# Side-chain requirements of an antibody interface with a CsbD-like protein

A loop glycine, offering only backbone to a partner, lies amid the largely charged site considered here on a CsbD-like domain-containing protein from Roseobacteraceae. The binder is an antibody Fv, numbered sequentially along each chain. Every structure is predicted, and every statement about binding is computed from those models rather than measured.

Target sequence: MDQDRIEGNWTQIKGKLREIYGDLTDDDLEEARGEREQMIGRLQAKVGKDKDEVRRDVDNILSGY

Starting design: VH: QVQLVQSGAEVKKPGSSVKVSCKASGGTFSSKNFSWVRQAPGQGLEWMGWINDYTGRTNYAQKFQGRVIITADESSNTAYMELNSLKSEDTAVYYCAKNTYETDSSTGVPLNIGLLIWGQGTMVTVSS VL: DIVLTQTPLSLPVSLGDQASISCRSSQSLVDSDGFTWLHWYLQKPGQSPKLLIYKASNRASGVPDRFSGSGSGTDFTLKISRVEAEDLGVYFCSQDLKSRPITFGAGTKLELK

In silico complex, binder last:
Amino acid sequence: MDQDRIEGNWTQIKGKLREIYGDLTDDDLEEARGEREQMIGRLQAKVGKDKDEVRRDVDNILSGY
Amino acid sequence: QVQLVQSGAEVKKPGSSVKVSCKASGGTFSSKNFSWVRQAPGQGLEWMGWINDYTGRTNYAQKFQGRVIITADESSNTAYMELNSLKSEDTAVYYCAKNTYETDSSTGVPLNIGLLIWGQGTMVTVSS
Amino acid sequence: DIVLTQTPLSLPVSLGDQASISCRSSQSLVDSDGFTWLHWYLQKPGQSPKLLIYKASNRASGVPDRFSGSGSGTDFTLKISRVEAEDLGVYFCSQDLKSRPITFGAGTKLELK
């Protein structure tokens, strides 16, 4: 389940997210923490990119976990 | 091997603007951010702001909000910092800098290792 | 903004001395995973700053082992076990936990007596 992989690798996933969304703080990323679709929506609100673009970025990162 | 090369020194009159360029070359960058830091003669370091050249988002220190415009051209790996309404106290060396990420071997976490890569600095002198 | 207070502002030494520089943060620099977002830079006269220590205690590549960083939370120390001529210059601590804005200490000038 994507949720289990996200929870088990959250610290690593945050690091990868910061590499591309480098203005997000640890607080920003902890506020975005959640299951895949919740995380995508919360990140989209913070970075202001199109939701489909954020989904692709998140799914690319998750594919390595 | 990774380098940041900045445009040359400038002498400006009060009330004018300056635009400094910063070109990244010599390798791949894990970080998408370009920071700008200035240093007045004999003074400390002052972070002005940054741009993420993937998202286009900027963040400016409150002191410079309204006077600084940071832009980037991702295709040329170049960032620009424009400072408007120049005053004599804006006389400083202006640096661009990039952070980088290294993966911690024990945890697998990409860690930001601070501002590793600095440009050579651009002296901007504001005098009448 | 997170304020970083360095002490001392000037540190006169003889070559071969041990040197110790303090940085105190107005807020904890520890993130939710326990990482500490405090870095140390050296600026030699006429040069750009150079990263020495990242995440409080990790030496950057090529930095001699006579440099060490310690501390967590709000109180940090940079130590130089035996000062060499190439170590002279101004040392800055910096935080990027709250990267809006990134902040620096005022600097500590390491200079010969």

In the starting model, heavy-chain CDR-H1 and CDR-H2 meet this glycine, target Gly22, and its neighbours. CDR-H3 lies along the target helix from Thr11 to Glu19, while the light chain faces the acidic stretch from Asp23 to Glu30. Each mutant is built on, and compared with, the current lead, meaning the best design so far.

## 1. Light-chain S99P

With light-chain S99P, computed binding goes up. Ser99 in CDR-L3 only grazes target Asp23 and Thr25, whereas proline rests against Thr25. Its ring supplies nonpolar surface and may also stiffen the loop. The substitution is carried forward.

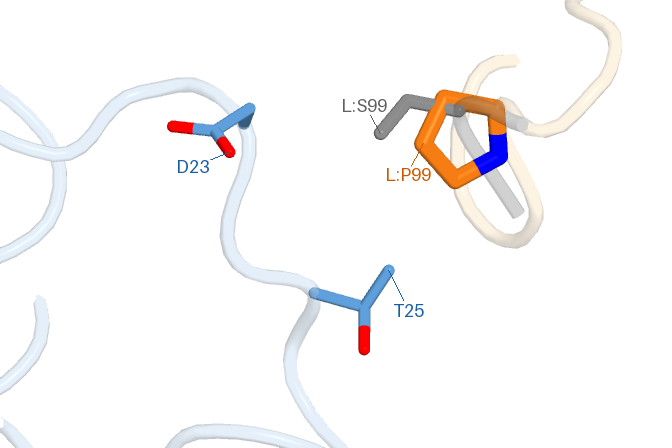
Light-chain S99P beside target Asp23 and Thr25, with the old side chain gray, the new one orange and target residues blue. The close-ups each come from a single predicted structure, whose polar contacts are dashed; the text counts only contacts that most of the models share.

## 2. Heavy-chain R57K and light-chain R100Q

Heavy-chain R57K with light-chain R100Q is expected to reduce affinity greatly. In the current lead, Arg57 in CDR-H2 forms a salt bridge with target Asp23, lies against Val47 and hydrogen-bonds to the Lys46 backbone. Arg100 in CDR-L3 pairs with target Asp28 and bonds to the Asp23 backbone. Lysine keeps the charge without arginine's branched tip, and glutamine is neutral. Either could matter, but the mutant cannot be placed reliably on the target.

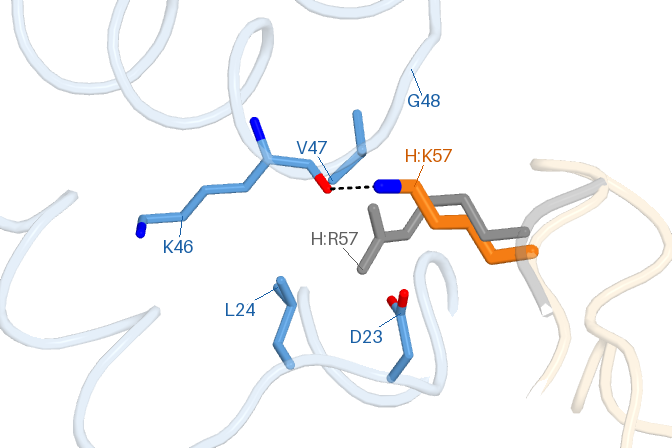
Heavy-chain R57K with target Asp23, Leu24, Lys46, Val47 and Gly48.

## 3. Heavy-chain N33Y and light-chain D31Y

Combining heavy-chain N33Y and light-chain D31Y makes predicted binding much weaker. Asn33 in CDR-H1 hydrogen-bonds to the target Gly22 backbone, and Asp31 in CDR-L1 touches target Asp26 despite their like charges. Tyrosine may be too bulky for such close approaches, although the modelled complex is too uncertain to show this.

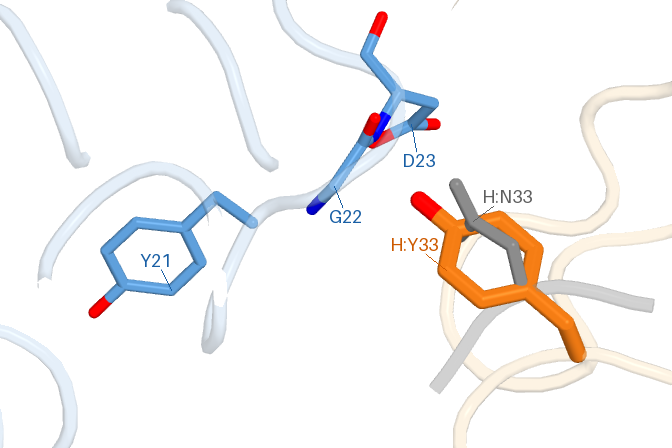
Heavy-chain N33Y with target Tyr21, Gly22 and Asp23.

## 4. Heavy-chain V109T and light-chain W37Y

For heavy-chain V109T with light-chain W37Y, the predicted effect is strongly negative. Val109 in CDR-H3 covers target Thr11 and Gln12, but the more polar threonine retains only Thr11. Framework Trp37 lies against target Arg18, whereas the smaller tyrosine finds no consistent partner. Other contacts with target Lys14, Arg18 and Glu19 also disappear, suggesting a looser fit along the helix.

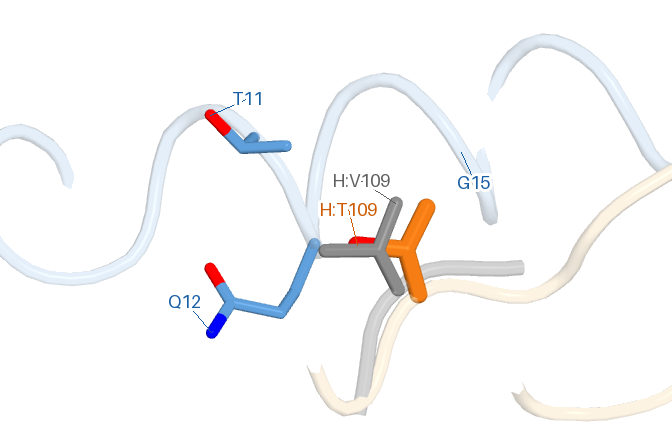
Heavy-chain V109T with target Thr11, Gln12 and Gly15.

## 5. Heavy-chain V109R/P110N and light-chain S32I

With heavy-chain V109R/P110N and light-chain S32I, computed binding goes down sharply. Val109 and Pro110 normally present compact nonpolar surfaces to the target helix, the proline covering Gly15, Lys16 and Glu19. Ser32 in CDR-L1 hydrogen-bonds to target Lys14, Asp26 and Glu30 through a hydroxyl that isoleucine lacks. No dependable arrangement emerges for the mutant, and the individual effects cannot be separated.

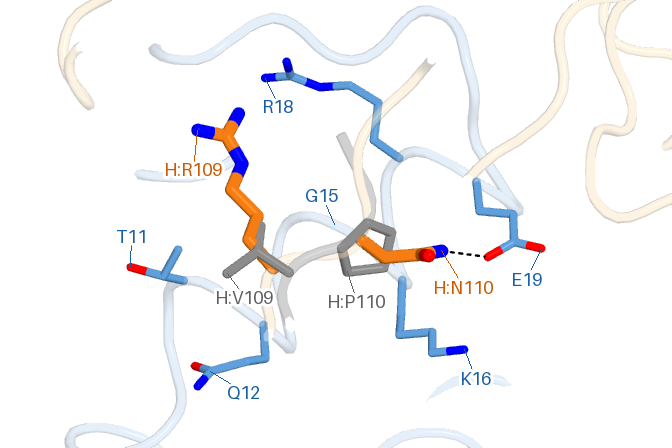
Heavy-chain V109R/P110N with target Thr11, Gln12, Gly15, Lys16, Arg18 and Glu19.

## 6. Heavy-chain Y101F/E102I and light-chain F35Y

Heavy-chain Y101F/E102I with light-chain F35Y is expected to enhance affinity. In CDR-H3, Phe101 gives up tyrosine's hydrogen bond to the target Arg18 backbone but still lies against Arg18 and Glu19. Before and after, heavy-chain position 102 has no stable target contact and light-chain position 35 only brushes target Thr11. The contacts do not explain the gain. All three substitutions enter the current lead.

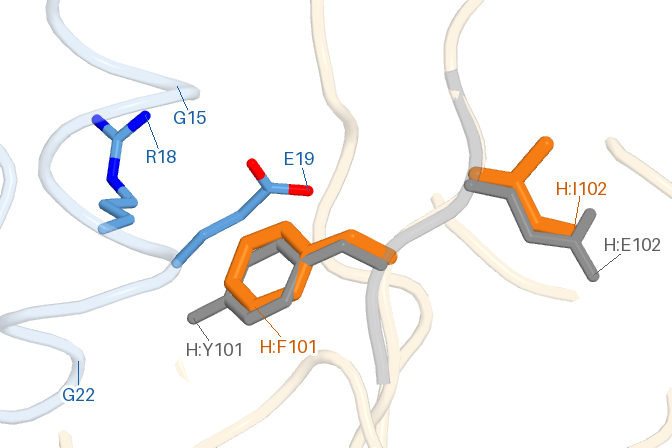
Heavy-chain Y101F/E102I with target Gly15, Arg18, Glu19 and Gly22.

## 7. Heavy-chain Y54F/F101K and light-chain L97Q

Heavy-chain Y54F/F101K with light-chain L97Q is expected to hurt considerably. Phe54 in CDR-H2 keeps its packing but cannot hydrogen-bond to target Asp57. Lys101 gains a salt bridge with target Glu19 while leaving Arg18, and heavy-chain Asn33 loses its bond to target Gly22. Light-chain position 97 remains at the fringe of target Thr25. The new charge pair apparently fails to offset the losses.

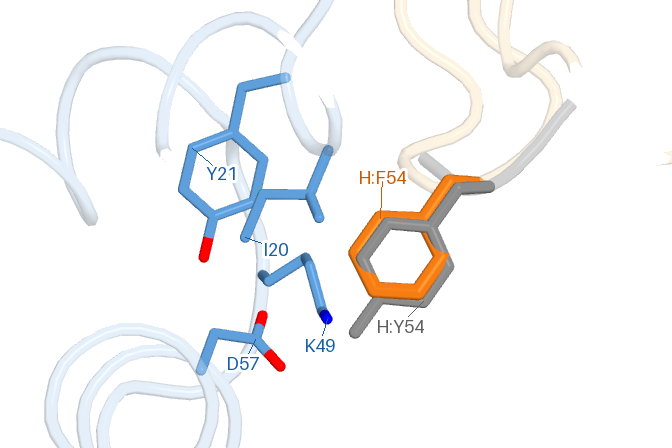
Heavy-chain Y54F with target Ile20, Tyr21, Lys49 and Asp57.

## 8. Heavy-chain N52L

Heavy-chain N52L leaves predicted binding about the same. In the current lead, Asn52 in CDR-H2 hydrogen-bonds to target Asp23 and the Ile20 backbone. Leucine instead leans on target Tyr21 and Asp23, while nearby heavy-chain residues lose packing against Ile20 and Tyr21. These changes seem to cancel, and asparagine stays.

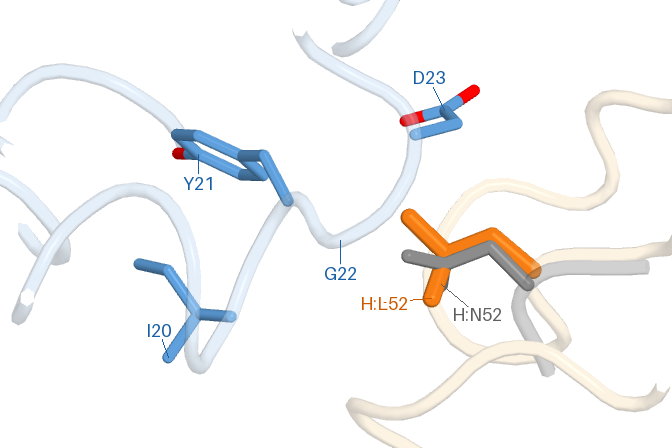
Heavy-chain N52L with target Ile20, Tyr21, Gly22 and Asp23.

## 9. Heavy-chain S30N/L116A

For heavy-chain S30N/L116A, the predicted effect is positive. Position 30 in CDR-H1 scarcely reaches target Glu19 with either side chain, and position 116 in CDR-H3 has no persistent target contact. An indirect effect on loop shape is possible, but the contacts offer no explanation. This mutant becomes the current lead.

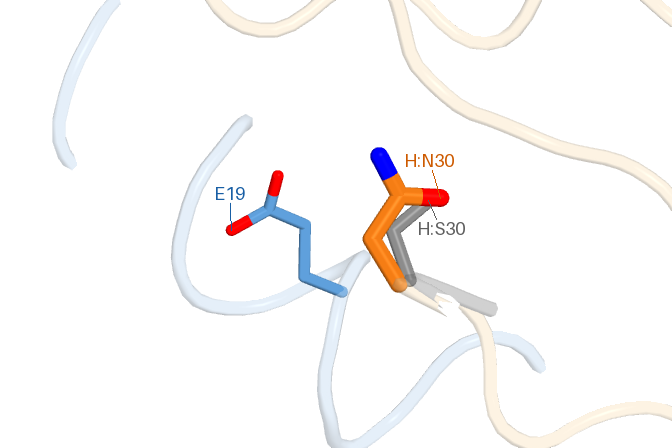
Heavy-chain S30N with target Glu19.

## 10. Heavy-chain Y54F

With heavy-chain Y54F alone, computed binding is essentially unchanged. Phenylalanine loses the hydrogen bond to target Asp57 and contact with Lys49, yet stays against Ile20, Tyr21 and Asp57. The hydroxyl thus appears dispensable, suggesting that the decline in mutant 7 involves its other substitutions. The current lead keeps tyrosine.

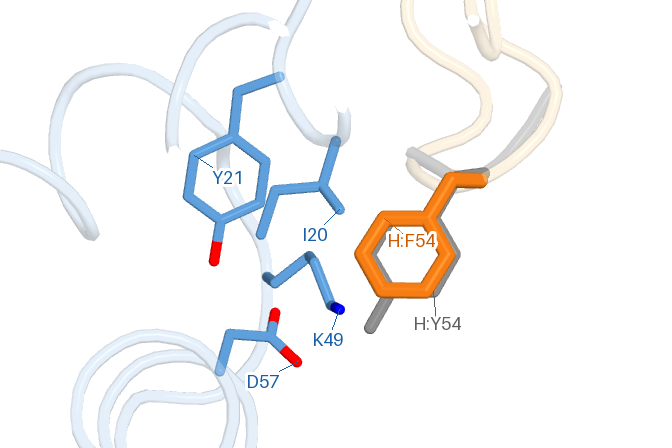
Heavy-chain Y54F with target Ile20, Tyr21, Lys49 and Asp57.

## 11. Heavy-chain R57D

Heavy-chain R57D is expected to reduce affinity. Aspartate still touches target Val47 and bonds to the backbone of Gly48 instead of Lys46. However, the salt bridge with target Asp23 gives way to a close approach of negative charges, the likely source of the penalty. Arginine is retained.

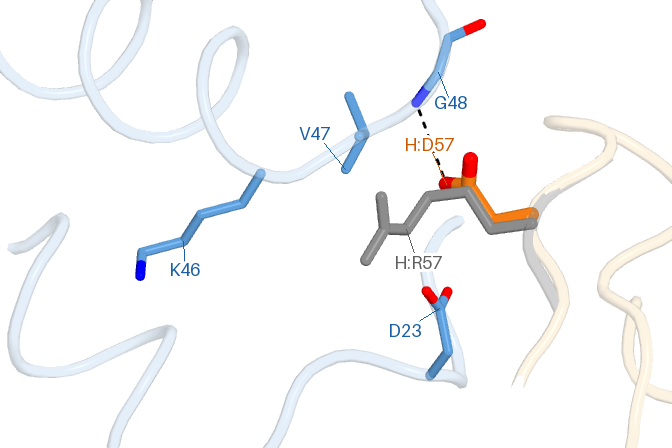
Heavy-chain R57D with target Asp23, Lys46, Val47 and Gly48.

## 12. Heavy-chain D53T

For heavy-chain D53T, the predicted effect is neutral. Neither side chain steadily engages the target, although both neighbours in CDR-H2 do, which may account for the tolerance. The substitution is not kept.

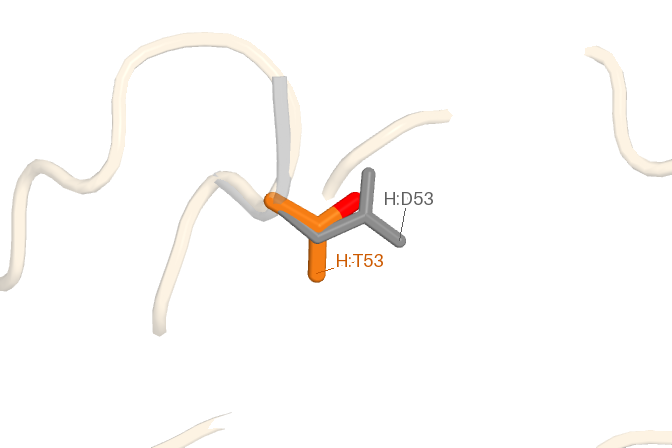
Heavy-chain D53T, with no target residue near enough to be drawn.

## 13. Heavy-chain Y54W and light-chain S32F

With heavy-chain Y54W and light-chain S32F, predicted binding is weaker. Trp54 preserves most of tyrosine's contacts, including a hydrogen bond to target Asp57, but loses Lys49. Phe32 keeps its backbone bond to target Asp26 and its packing against Glu30, yet forfeits the side-chain bonds to Lys14, Asp26 and Glu30. That polar loss is a plausible cause, though neither substitution is tested alone.

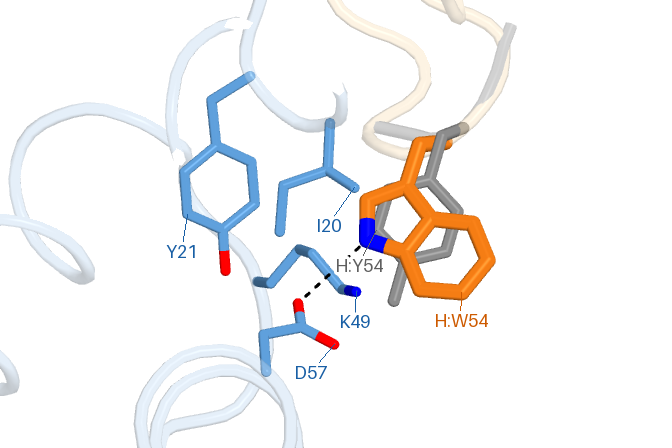
Heavy-chain Y54W with target Ile20, Tyr21, Lys49 and Asp57.

## 14. Heavy-chain P110R

Heavy-chain P110R is expected to make little difference. Arginine maintains contact with target Gly15, Lys16 and Glu19 and adds a salt bridge to Glu19. The cost of desolvating the charges, or of losing proline's rigidity, may absorb the benefit. Proline remains.

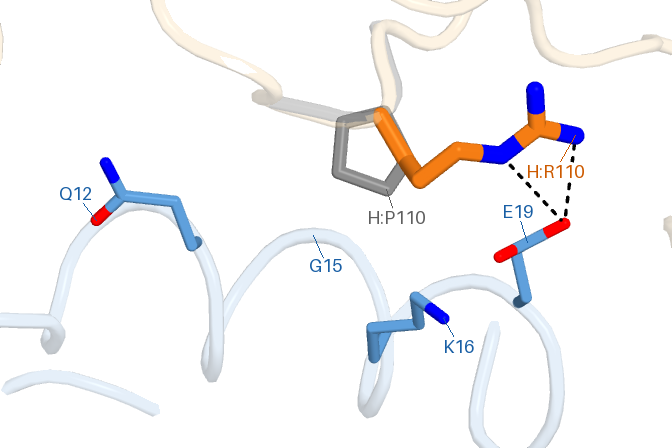
Heavy-chain P110R with target Gln12, Gly15, Lys16 and Glu19.

## 15. Heavy-chain Y54I

With heavy-chain Y54I, computed binding goes down steeply. Tyrosine spans target Ile20, Tyr21, Lys49 and Asp57, whereas the shorter, branched isoleucine reaches only Lys49. Since phenylalanine is tolerated, this position appears to need a broad aromatic ring, and hydrophobicity alone seems insufficient.

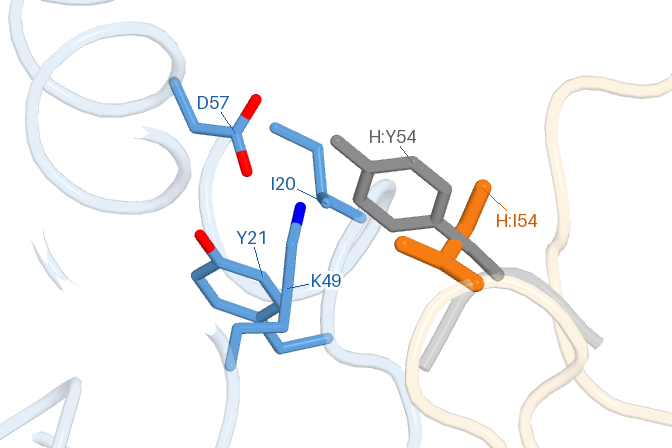
Heavy-chain Y54I with target Ile20, Tyr21, Lys49 and Asp57.

## The resulting design

The best design is mutant 9, carrying heavy-chain S30N/Y101F/E102I/L116A and light-chain F35Y/S99P. Its predicted binding is much stronger than that of the starting design, and its interface is modelled with confidence.

Final design: VH: QVQLVQSGAEVKKPGSSVKVSCKASGGTFNSKNFSWVRQAPGQGLEWMGWINDYTGRTNYAQKFQGRVIITADESSNTAYMELNSLKSEDTAVYYCAKNTFITDSSTGVPLNIGLAIWGQGTMVTVSS VL: DIVLTQTPLSLPVSLGDQASISCRSSQSLVDSDGYTWLHWYLQKPGQSPKLLIYKASNRASGVPDRFSGSGSGTDFTLKISRVEAEDLGVYFCSQDLKPRPITFGAGTKLELK

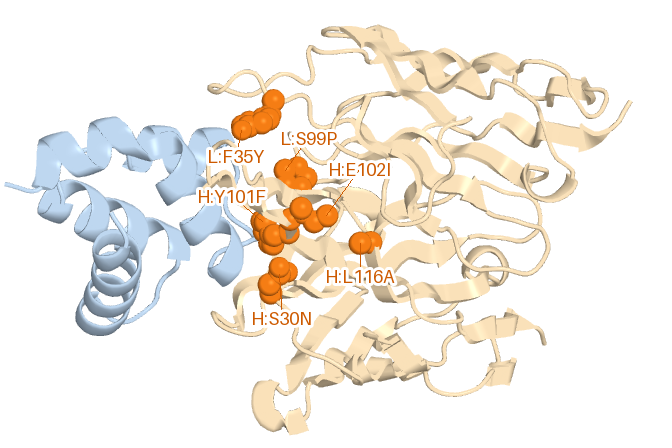
The final complex, with the target pale blue, the binder pale orange and side chains that differ from the start as orange spheres.

## What the target asks of a binder

Around the target's glycine loop, the predictions favor an aromatic ring at heavy-chain position 54, either tyrosine or phenylalanine, and arginine at heavy-chain position 57, opposite target Asp23. They also favor proline at light-chain position 99, against target Thr25. Single substitutions support each of these preferences.

Combined substitutions point more tentatively to heavy-chain Phe101 and Val109 and light-chain Trp37 for packing along the helix. They likewise favor small hydrogen-bonding side chains at heavy-chain position 33 and light-chain position 32, and light-chain Arg100 opposite target Asp28. Heavy-chain positions 52, 53 and 110 tolerate the single replacements tried.

The predictions argue against isoleucine in place of the ring at heavy-chain position 54, negative charge facing target Asp23 and, less certainly, bulky replacements for heavy-chain Asn33 or light-chain Ser32. Neither mutant that adds a salt bridge to target Glu19 improves computed binding. The favored designs preserve the central packing and existing charge pairs while varying mainly the edges of the interface.